# Designing a minibinder for a nuclear transport factor 2 family protein

The target is a nuclear transport factor 2 family protein from Actinomycetes.

Target sequence: MPDIDELARGYLASWNESDPAARRALVDALWTDDARYADPIVSADGRQAIEDVMATAQRRFPGLVYRPAGKVDAHRHAARLTWELAPPGGPAVIIGLAVLITARDRLHRVYGFLDPVPVPVPVPVALPVGVSTAVPATAPATVPTGTLHQELNVDP

Starting binder sequence: SAEETERKIEEKLAGLSDLQLVTLLAVLNKIAGIPPTEEEAEAAAKHEMSPEDQREALYFAAGLMFKYEVDPYELLAIARKYFRKRRQ

Backbone model:
């Protein structure tokens, strides 16, 4: 039976799989038959609808791939997976979080969240600071890079 | 049709504030890998685009891309055209 790390790897692999038959095989192997997926953009009930969302996402974000952005953090039947969407070998453009809820050693409920990588604000000529936003700490080299940061106006 | 799709998207863009429209352009520039124009950069410099503003712009962009079956290049082109028109 797959452990949570295998489920998380398979989850991301299914979002990257361009062959419909192979993608459906991944969904069939990794999800329960009554699984649900939801994020701020779409929701899907059942394996066919979930696979359709993955196919649609590939068409809407051509040339981008999903990759893990840290280790999977899990307890009991819940895990969180941080991922990034990026050109192959390039800097991330979207950062995501998926909450994975398991049942019967498969994905049963998945809730997605996503944020853009912060967009830098151009500096006026002759001024030193280039962004009107927060400057995040430089992450370890294995975390998404190529973002410039902004601050102000916000955090929950 | 492409013309009708653009018109429907423009109707959604018309509901955005200046901050929202500028933030949308900035997010789309990043996702599409296309640098901002000088006009877009100047407009962006006048705003405080919080992380929440940028997240909302991403959701708005992704929603349009899914609903109207456009990619980031197509959506950026439409939003860019609207931005220039609105400034006149």
């Amino acid at each position: 039976m797959p452990d949570i790390d295998e489920l998380a790897r398979g989850y991301l692999a299914s979002w990257n799989e361009s062959d419909p038959a192979a993608r459906r095989a991944l969904v069939d192997a990794l999800w329960t038959d009554d699984a649900r997926y939801a994020d701020p953009i779409v929701s899907a009930d059942g394996r066919q609808a979930i696979e359709d969302v993955m196919a649609t996402a590939q068409r809407r974000f051509p040339g981008l791939v999903y990759r893990p952005a840290g280790k999977v953090d899990a307890h009991r039947h819940a895990a969180r997976l941080t991922w990034e969407l990026a050109p192959p070998g390039g800097p991330a453009v979207i950062i995501g979080l998926a909450v994975l809820i398991t049942a019967r050693d498969r994905l049963h409920r998945v809730y997605g969240f996503l944020d853009p990588v912060p967009v830098p604000v151009p500096v006026p000529v002759a001024l030193p600071v280039g962004v009107s936003t927060a400057v995040p700490a430089t992450a370890p080299a294995t975390v998404p890079t190529g973002t410039l940061h902004q601050e102000l106006n916000v955090d929950p | 049709s492409a013309e009708e799709t653009e018109r429907k998207i423009e109707e959604k863009l018309a509901g955005l504030s200046d901050l929202q429209l500028v933030t949308l352009l900035a997010v789309l520039n990043k996702i599409a890998g296309i640098p901002p124009t000088e006009e877009e950069a100047e407009a962006a410099a006048k705003h405080e685009m919080s992380p929440e503003d940028q997240r909302e712009a991403l959701y708005f962009a992704a929603g349009l891309m899914f609903k109207y079956e456009v990619d980031p290049y197509e959506l950026l082109a439409i939003a860019r055209k609207y931005f220039r028109k609105r400034r006149q």

All structures and outcomes here are computed predictions, and no affinity has been measured.

## 1. M65→F + F66→I

In the binder's fourth helix, M65 touches target F61 and shares a backbone hydrogen bond with R60, while F66 lies against target I41, V42, T56, A57 and R60. Predicted binding is far weaker with these mutations, and no reliable pose emerges. Isoleucine may cover too little of that broad patch, though either mutation could be responsible.

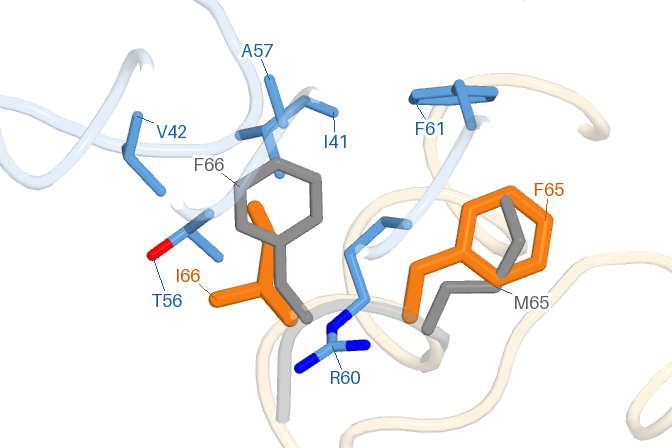
M65→F + F66→I on the earlier pose near target I41, R60 and F61, with old side chains gray, new ones orange and target residues blue. Each close-up shows one of several predicted models, with close polar atoms joined by dashes; a bond that most other predictions lack is treated as absent in the text.

## 2. Y59→H + D71→N

Binder Y59, in helix 4, contacts target P40, I41 and L114 and hydrogen-bonds to the L114 backbone. Loop residue D71 touches target P62. This candidate comes out ahead in the prediction and becomes the current lead.

H59 keeps P40 and the hydrogen bond, N71 keeps P62, and the pose shifts, separating binder I31 from target F61. The smaller ring or the removed charge may help, but the contacts do not explain the gain.

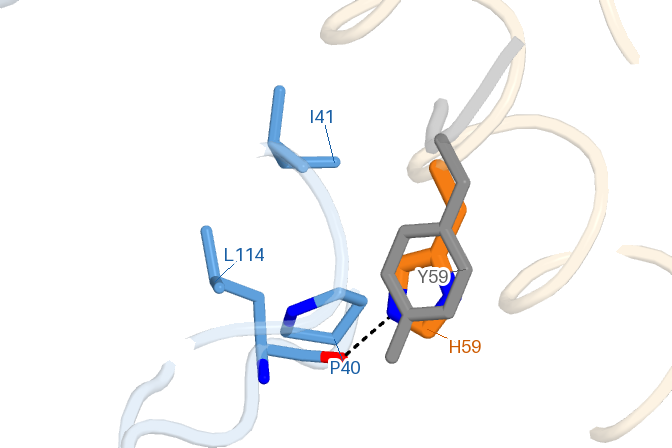
Y59→H beside target P40, I41 and L114.

## 3. K30→R + H59→Y

K30, in binder helix 2, rests against target V117 and V119, while H59 meets P40 and the L114 backbone. The pair is expected to reduce affinity. R30 trades its valine contacts for a hydrogen bond to the target's P118 backbone, and Y59 recovers the I41 and L114 packing. Lost nonpolar contact at position 30 may outweigh these gains, but neither mutation is isolated.

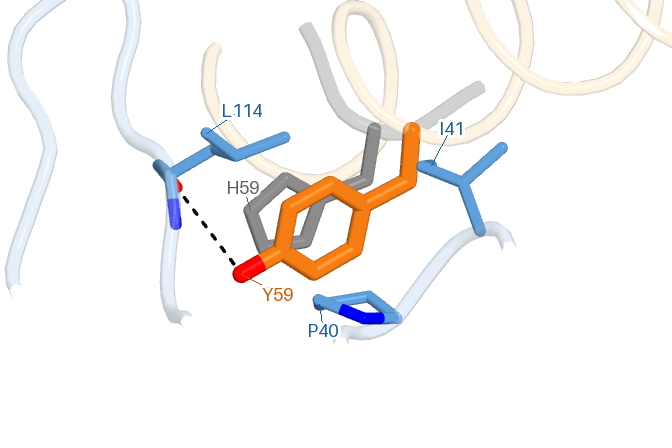
H59→Y with target P40, I41 and L114.

## 4. L58→M

Binder L58, in helix 4, sits among target I94, L114, D115 and P116. Methionine here is predicted to diminish binding. It keeps the other partners but loses I94, suggesting that branched leucine fits this site better than a flexible, unbranched chain.

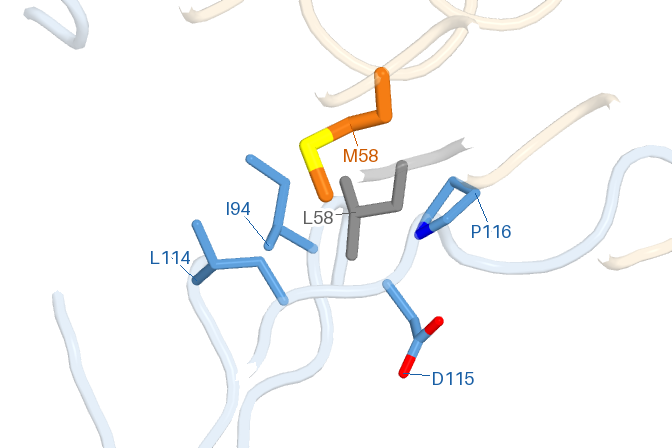
L58→M among target I94, L114, D115 and P116.

## 5. Y68→F

Y68, in binder helix 4, has no consistent partner on the target. Predicted binding is essentially unchanged, and the current lead stays. F68 also lacks a lasting contact, so the hydroxyl appears unimportant to the interface.

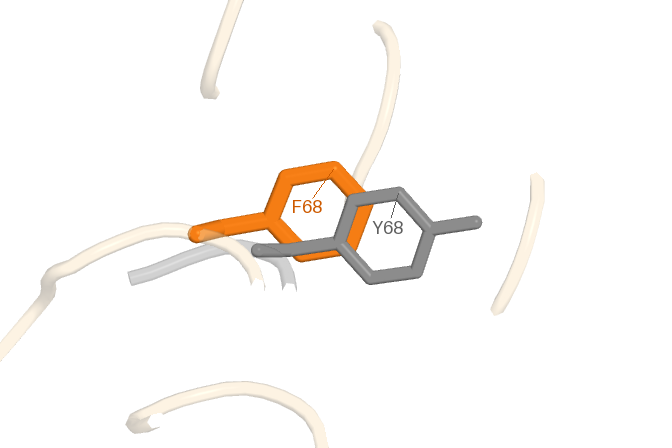
Y68→F, with no target residue near enough to show.

## 6. R55→I + F66→M

R55, in binder helix 4, forms a salt bridge with target D115 and touches P116. F66 covers the target patch from I41 to R60. The mutations are predicted to destabilize the complex greatly, leaving no dependable pose. Isoleucine cannot form a salt bridge and methionine lacks a broad ring, so either loss could matter.

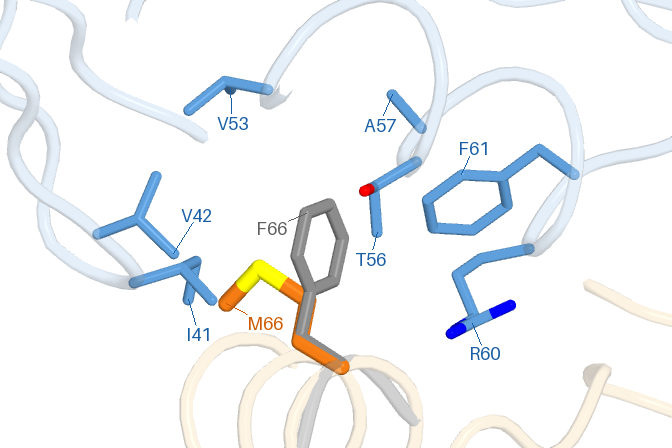
F66→M on the earlier pose, near target I41, V42, T56, A57 and R60.

## 7. E38→P + L58→Y

Binder E38, in helix 3, makes no persistent target contact, whereas L58 occupies the site by target I94 and L114. The candidate falls far behind in the prediction and cannot be placed with confidence. Tyrosine may crowd the leucine site, or proline may disturb the helix.

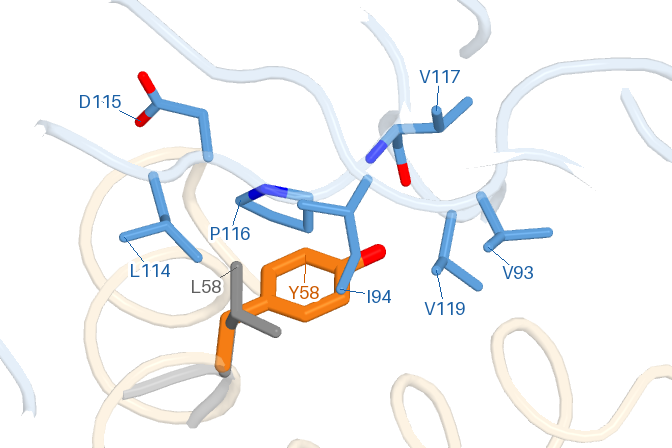
L58→Y on the earlier pose, near target I94, L114, D115 and P116.

## 8. E42→V

Binder E42 lies in helix 3 without a regular target partner. Valine is expected to leave affinity about the same and is not retained. The pose shifts, but V42 finds no steady partner, which probably explains the indifference.

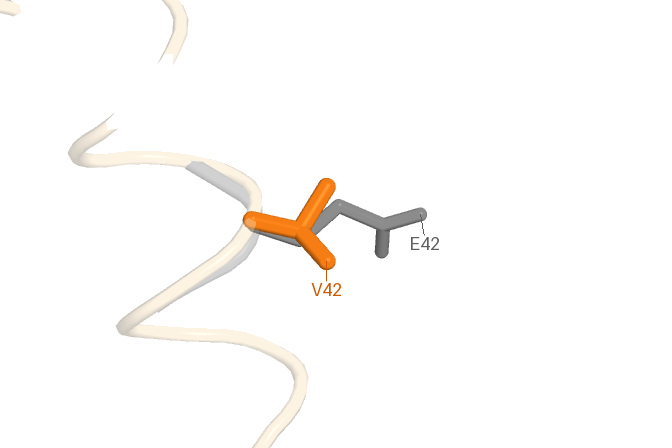
E42→V with the old binder superposed on the new pose and no target residue nearby.

## 9. K30→R + L58→P

Binder K30 leans on target V117 and V119, and L58 contacts I94 and L114 through P116. Predicted binding is much weaker, with no trustworthy pose. Proline lacks the amide hydrogen a helix needs and may distort helix 4, although arginine could also contribute.

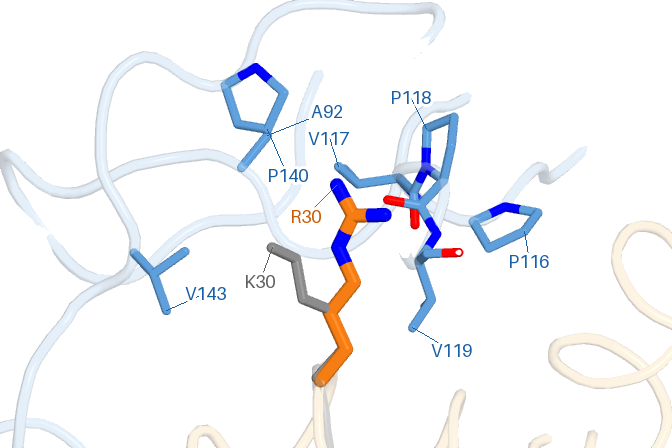
K30→R on the earlier pose, near target V117, P118 and V119.

## 10. L58→A + N71→S

Binder L58 fills the space beside target I94 and L114, and N71 touches target P62. Shortening both is expected to reduce affinity sharply. The binding arrangement becomes uncertain. Alanine plausibly leaves a hydrophobic gap, but serine's share is unknown.

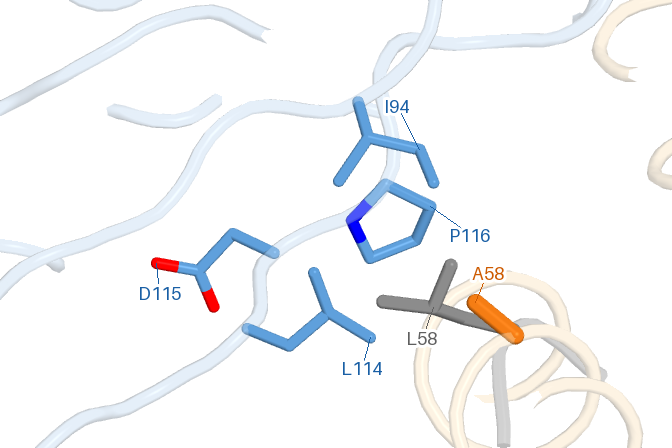
L58→A beside target I94, L114, D115 and P116.

## 11. A41→I

A41, in binder helix 3, only grazes target P122. The candidate comes out about level in the prediction, so alanine stays. Isoleucine makes fuller contact with P122, but extra packing at this apparently peripheral spot seems to add little.

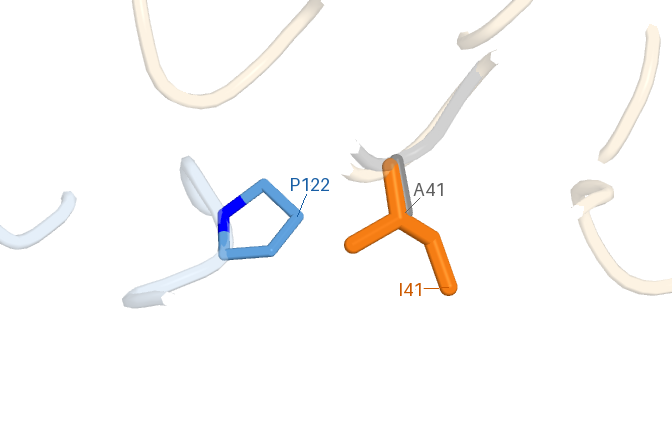
A41→I near target P122, with the old binder superposed on the new pose.

## 12. Q54→K + H59→Y

Q54, in binder helix 4, touches target V119 and hydrogen-bonds to its backbone. H59 engages target P40 and the L114 backbone. Together the mutations are predicted to diminish binding severely.

K54 leaves V119 for P116, while Y59 keeps its hydrogen bond and adds packing against target I41, L114 and H149. The lost V119 bond is a plausible cause, though tyrosine is also present in candidate 3 and may share the blame.

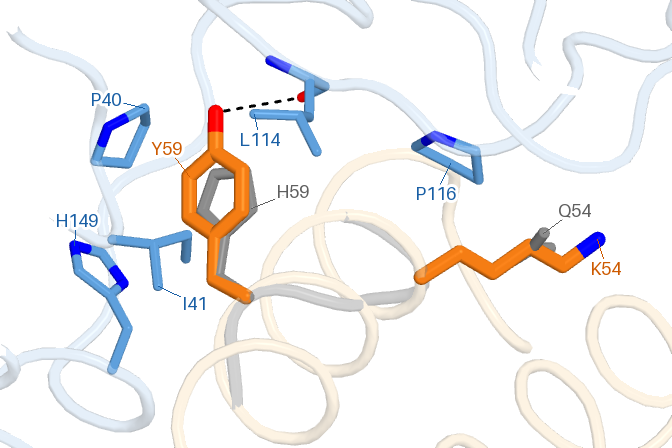
Q54→K + H59→Y near target P40, I41, L114, P116 and H149, with the old binder superposed on the new pose.

## 13. A62→I

Binder A62, in helix 4, touches target I41. Isoleucine is predicted to stabilize the complex, and this candidate becomes the current lead. I62 keeps I41 and also reaches target F61, probably filling hydrophobic space that alanine leaves open.

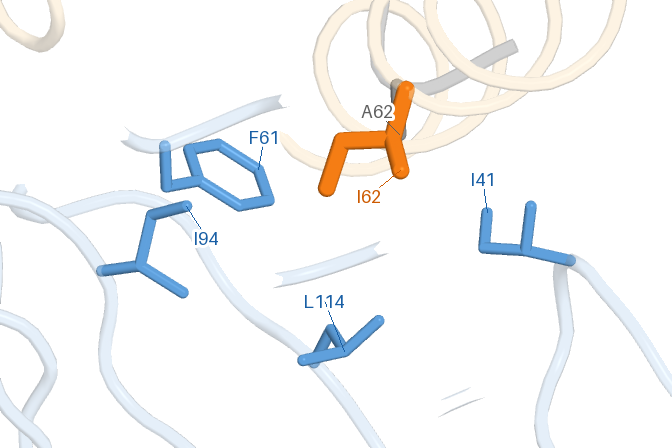
A62→I among target I41, F61, I94 and L114.

## 14. L58→E

Binder L58 still nestles against target I94, L114, D115 and P116. With glutamate, predicted binding is far weaker. The pose changes and E58 forms a salt bridge with target R80 instead. Binder Q54 loses its hydrogen bond to V119, R55 its salt bridge to D115, and H59 a contact with I41. A negative charge likely suits neither the nonpolar site nor neighboring D115.

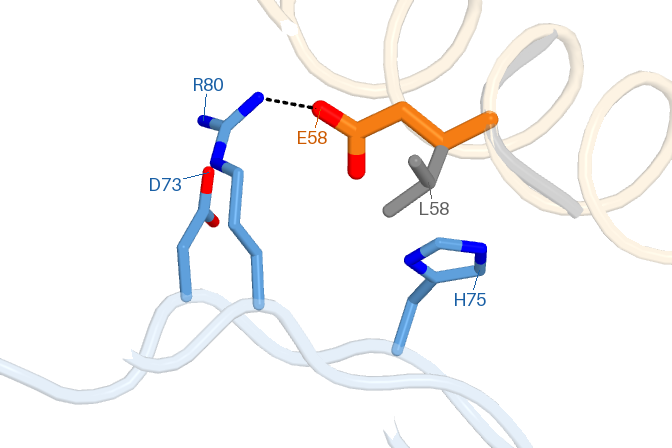
L58→E with target D73, H75 and R80, the old binder superposed on the new pose.

## 15. L58→F + F66→L

Binder L58 meets the target around I94 and L114, while F66 spans I41, V42, T56, A57 and R60. Swapping their side chains puts the candidate far behind in the prediction.

F58 keeps leucine's partners, but L66 retains only R60. Binder I31 also loses target I94, and M65 stops packing against R60. The uncovered patch at position 66 is a likely cost, though a bulkier F58 could also displace the binder.

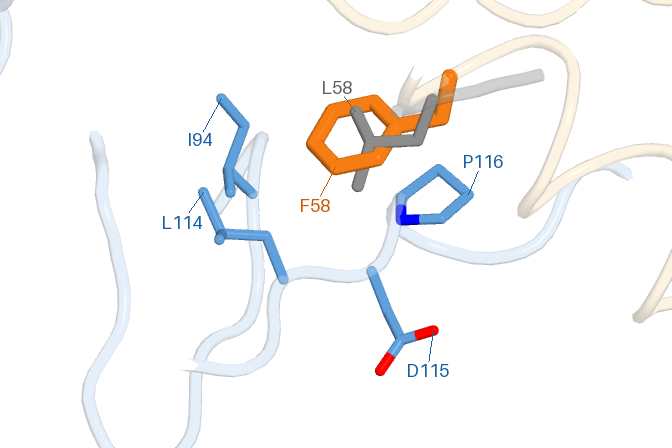
L58→F among target I94, L114, D115 and P116.

## 16. L58→R + G63→L

Binder L58 lies against target I94 and L114 through P116, and G63, in the same helix, just brushes target I41. These mutations are expected to reduce affinity greatly.

R58 keeps only D115, now through a salt bridge, and L63 presses against I41. Despite added packing by binder R55, H59 and I62, the R55–D115 salt bridge, Q54–V119 hydrogen bond and K30–V117 contact disappear. Arginine may compete with R55 while vacating the hydrophobic site, but L63's effect is not separable.

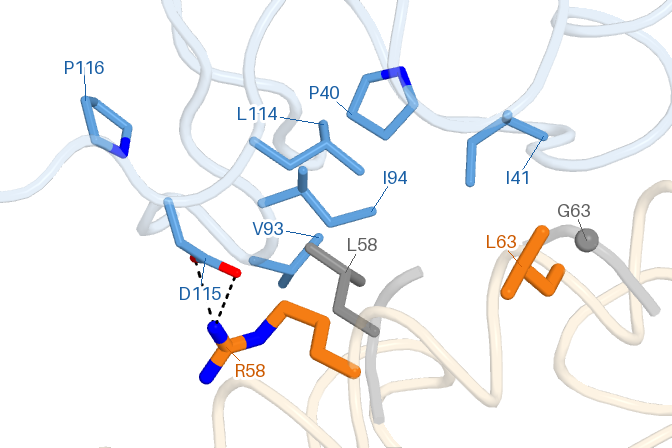
L58→R + G63→L near target I41, I94, L114 and D115.

## 17. F66→W + P72→V

Binder F66 covers target I41, V42, T56, A57 and R60, and P72, in helix 5, touches target F61. The pair is predicted to boost binding and is carried forward in the current lead.

W66 keeps all those partners except I41. V72 retains F61 and forms a backbone-to-backbone hydrogen bond with R60, using an amide hydrogen that proline lacks. Binder K30, I31 and N71 gain target V119, V93 and R60 respectively, while E69 loses R60. The new bond, the larger ring or both may account for the gain.

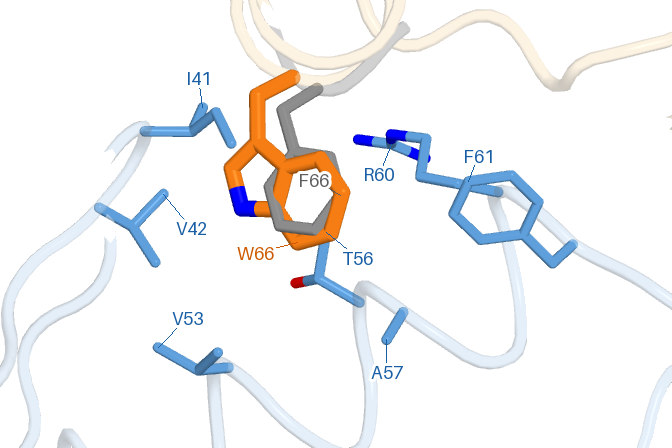
F66→W near target I41, V42, T56, A57 and R60.

## 18. H47→N

Binder H47 sits in a loop with no stable target contact. Predicted binding hardly changes, and the current lead stands. N47 likewise stays out of the interface, consistent with a position that contributes little.

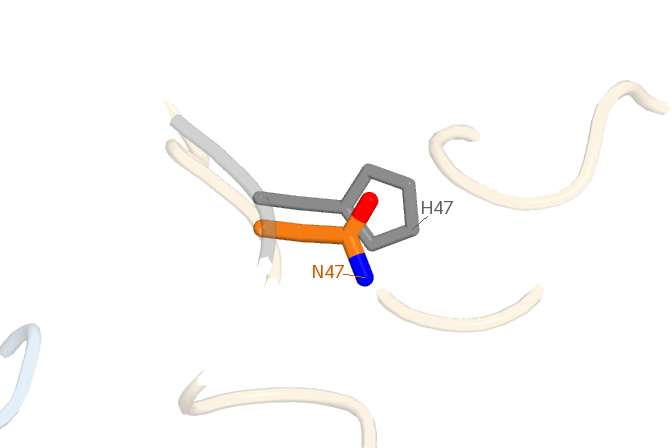
H47→N, with no target residue within drawing range.

## What this target wants from a binder

The best design is candidate 17, carrying Y59→H + A62→I + F66→W + D71→N + P72→V. Its predicted binding is far stronger than the starting binder's, and its interface is modelled with confidence.

Final binder sequence: SAEETERKIEEKLAGLSDLQLVTLLAVLNKIAGIPPTEEEAEAAAKHEMSPEDQREALHFAIGLMWKYEVNVYELLAIARKYFRKRRQ

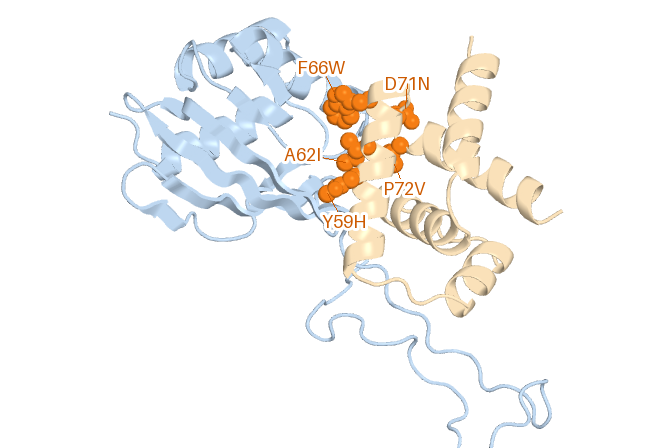
The final complex, with the target pale blue, the binder pale orange and the mutated side chains as orange spheres.

The predictions favor a hydrophobic face on binder helix 4: leucine at 58 against target I94 and L114, isoleucine at 62 between I41 and F61, and a large aromatic at 66 over V42, T56, A57 and R60. Evidence is most direct at 58 and 62, where single mutations are compared.

Around this core, the favored design keeps polar anchors: Q54 to the target's V119 backbone, R55 to D115, H59 to the L114 backbone, and the backbones of M65 and V72 to R60. N71 meets target P62, and helix 2 adds packing through K30 on target V119 and I31 on F61, V93 and I94.

The predictions argue against replacing L58, notably with a charged residue. Shrinking position 66 or giving up the anchors at 54 and 55 also looks costly, although those mutations come only in pairs. The mutations at binder positions 41, 42, 47 and 68 offer no clear predicted benefit.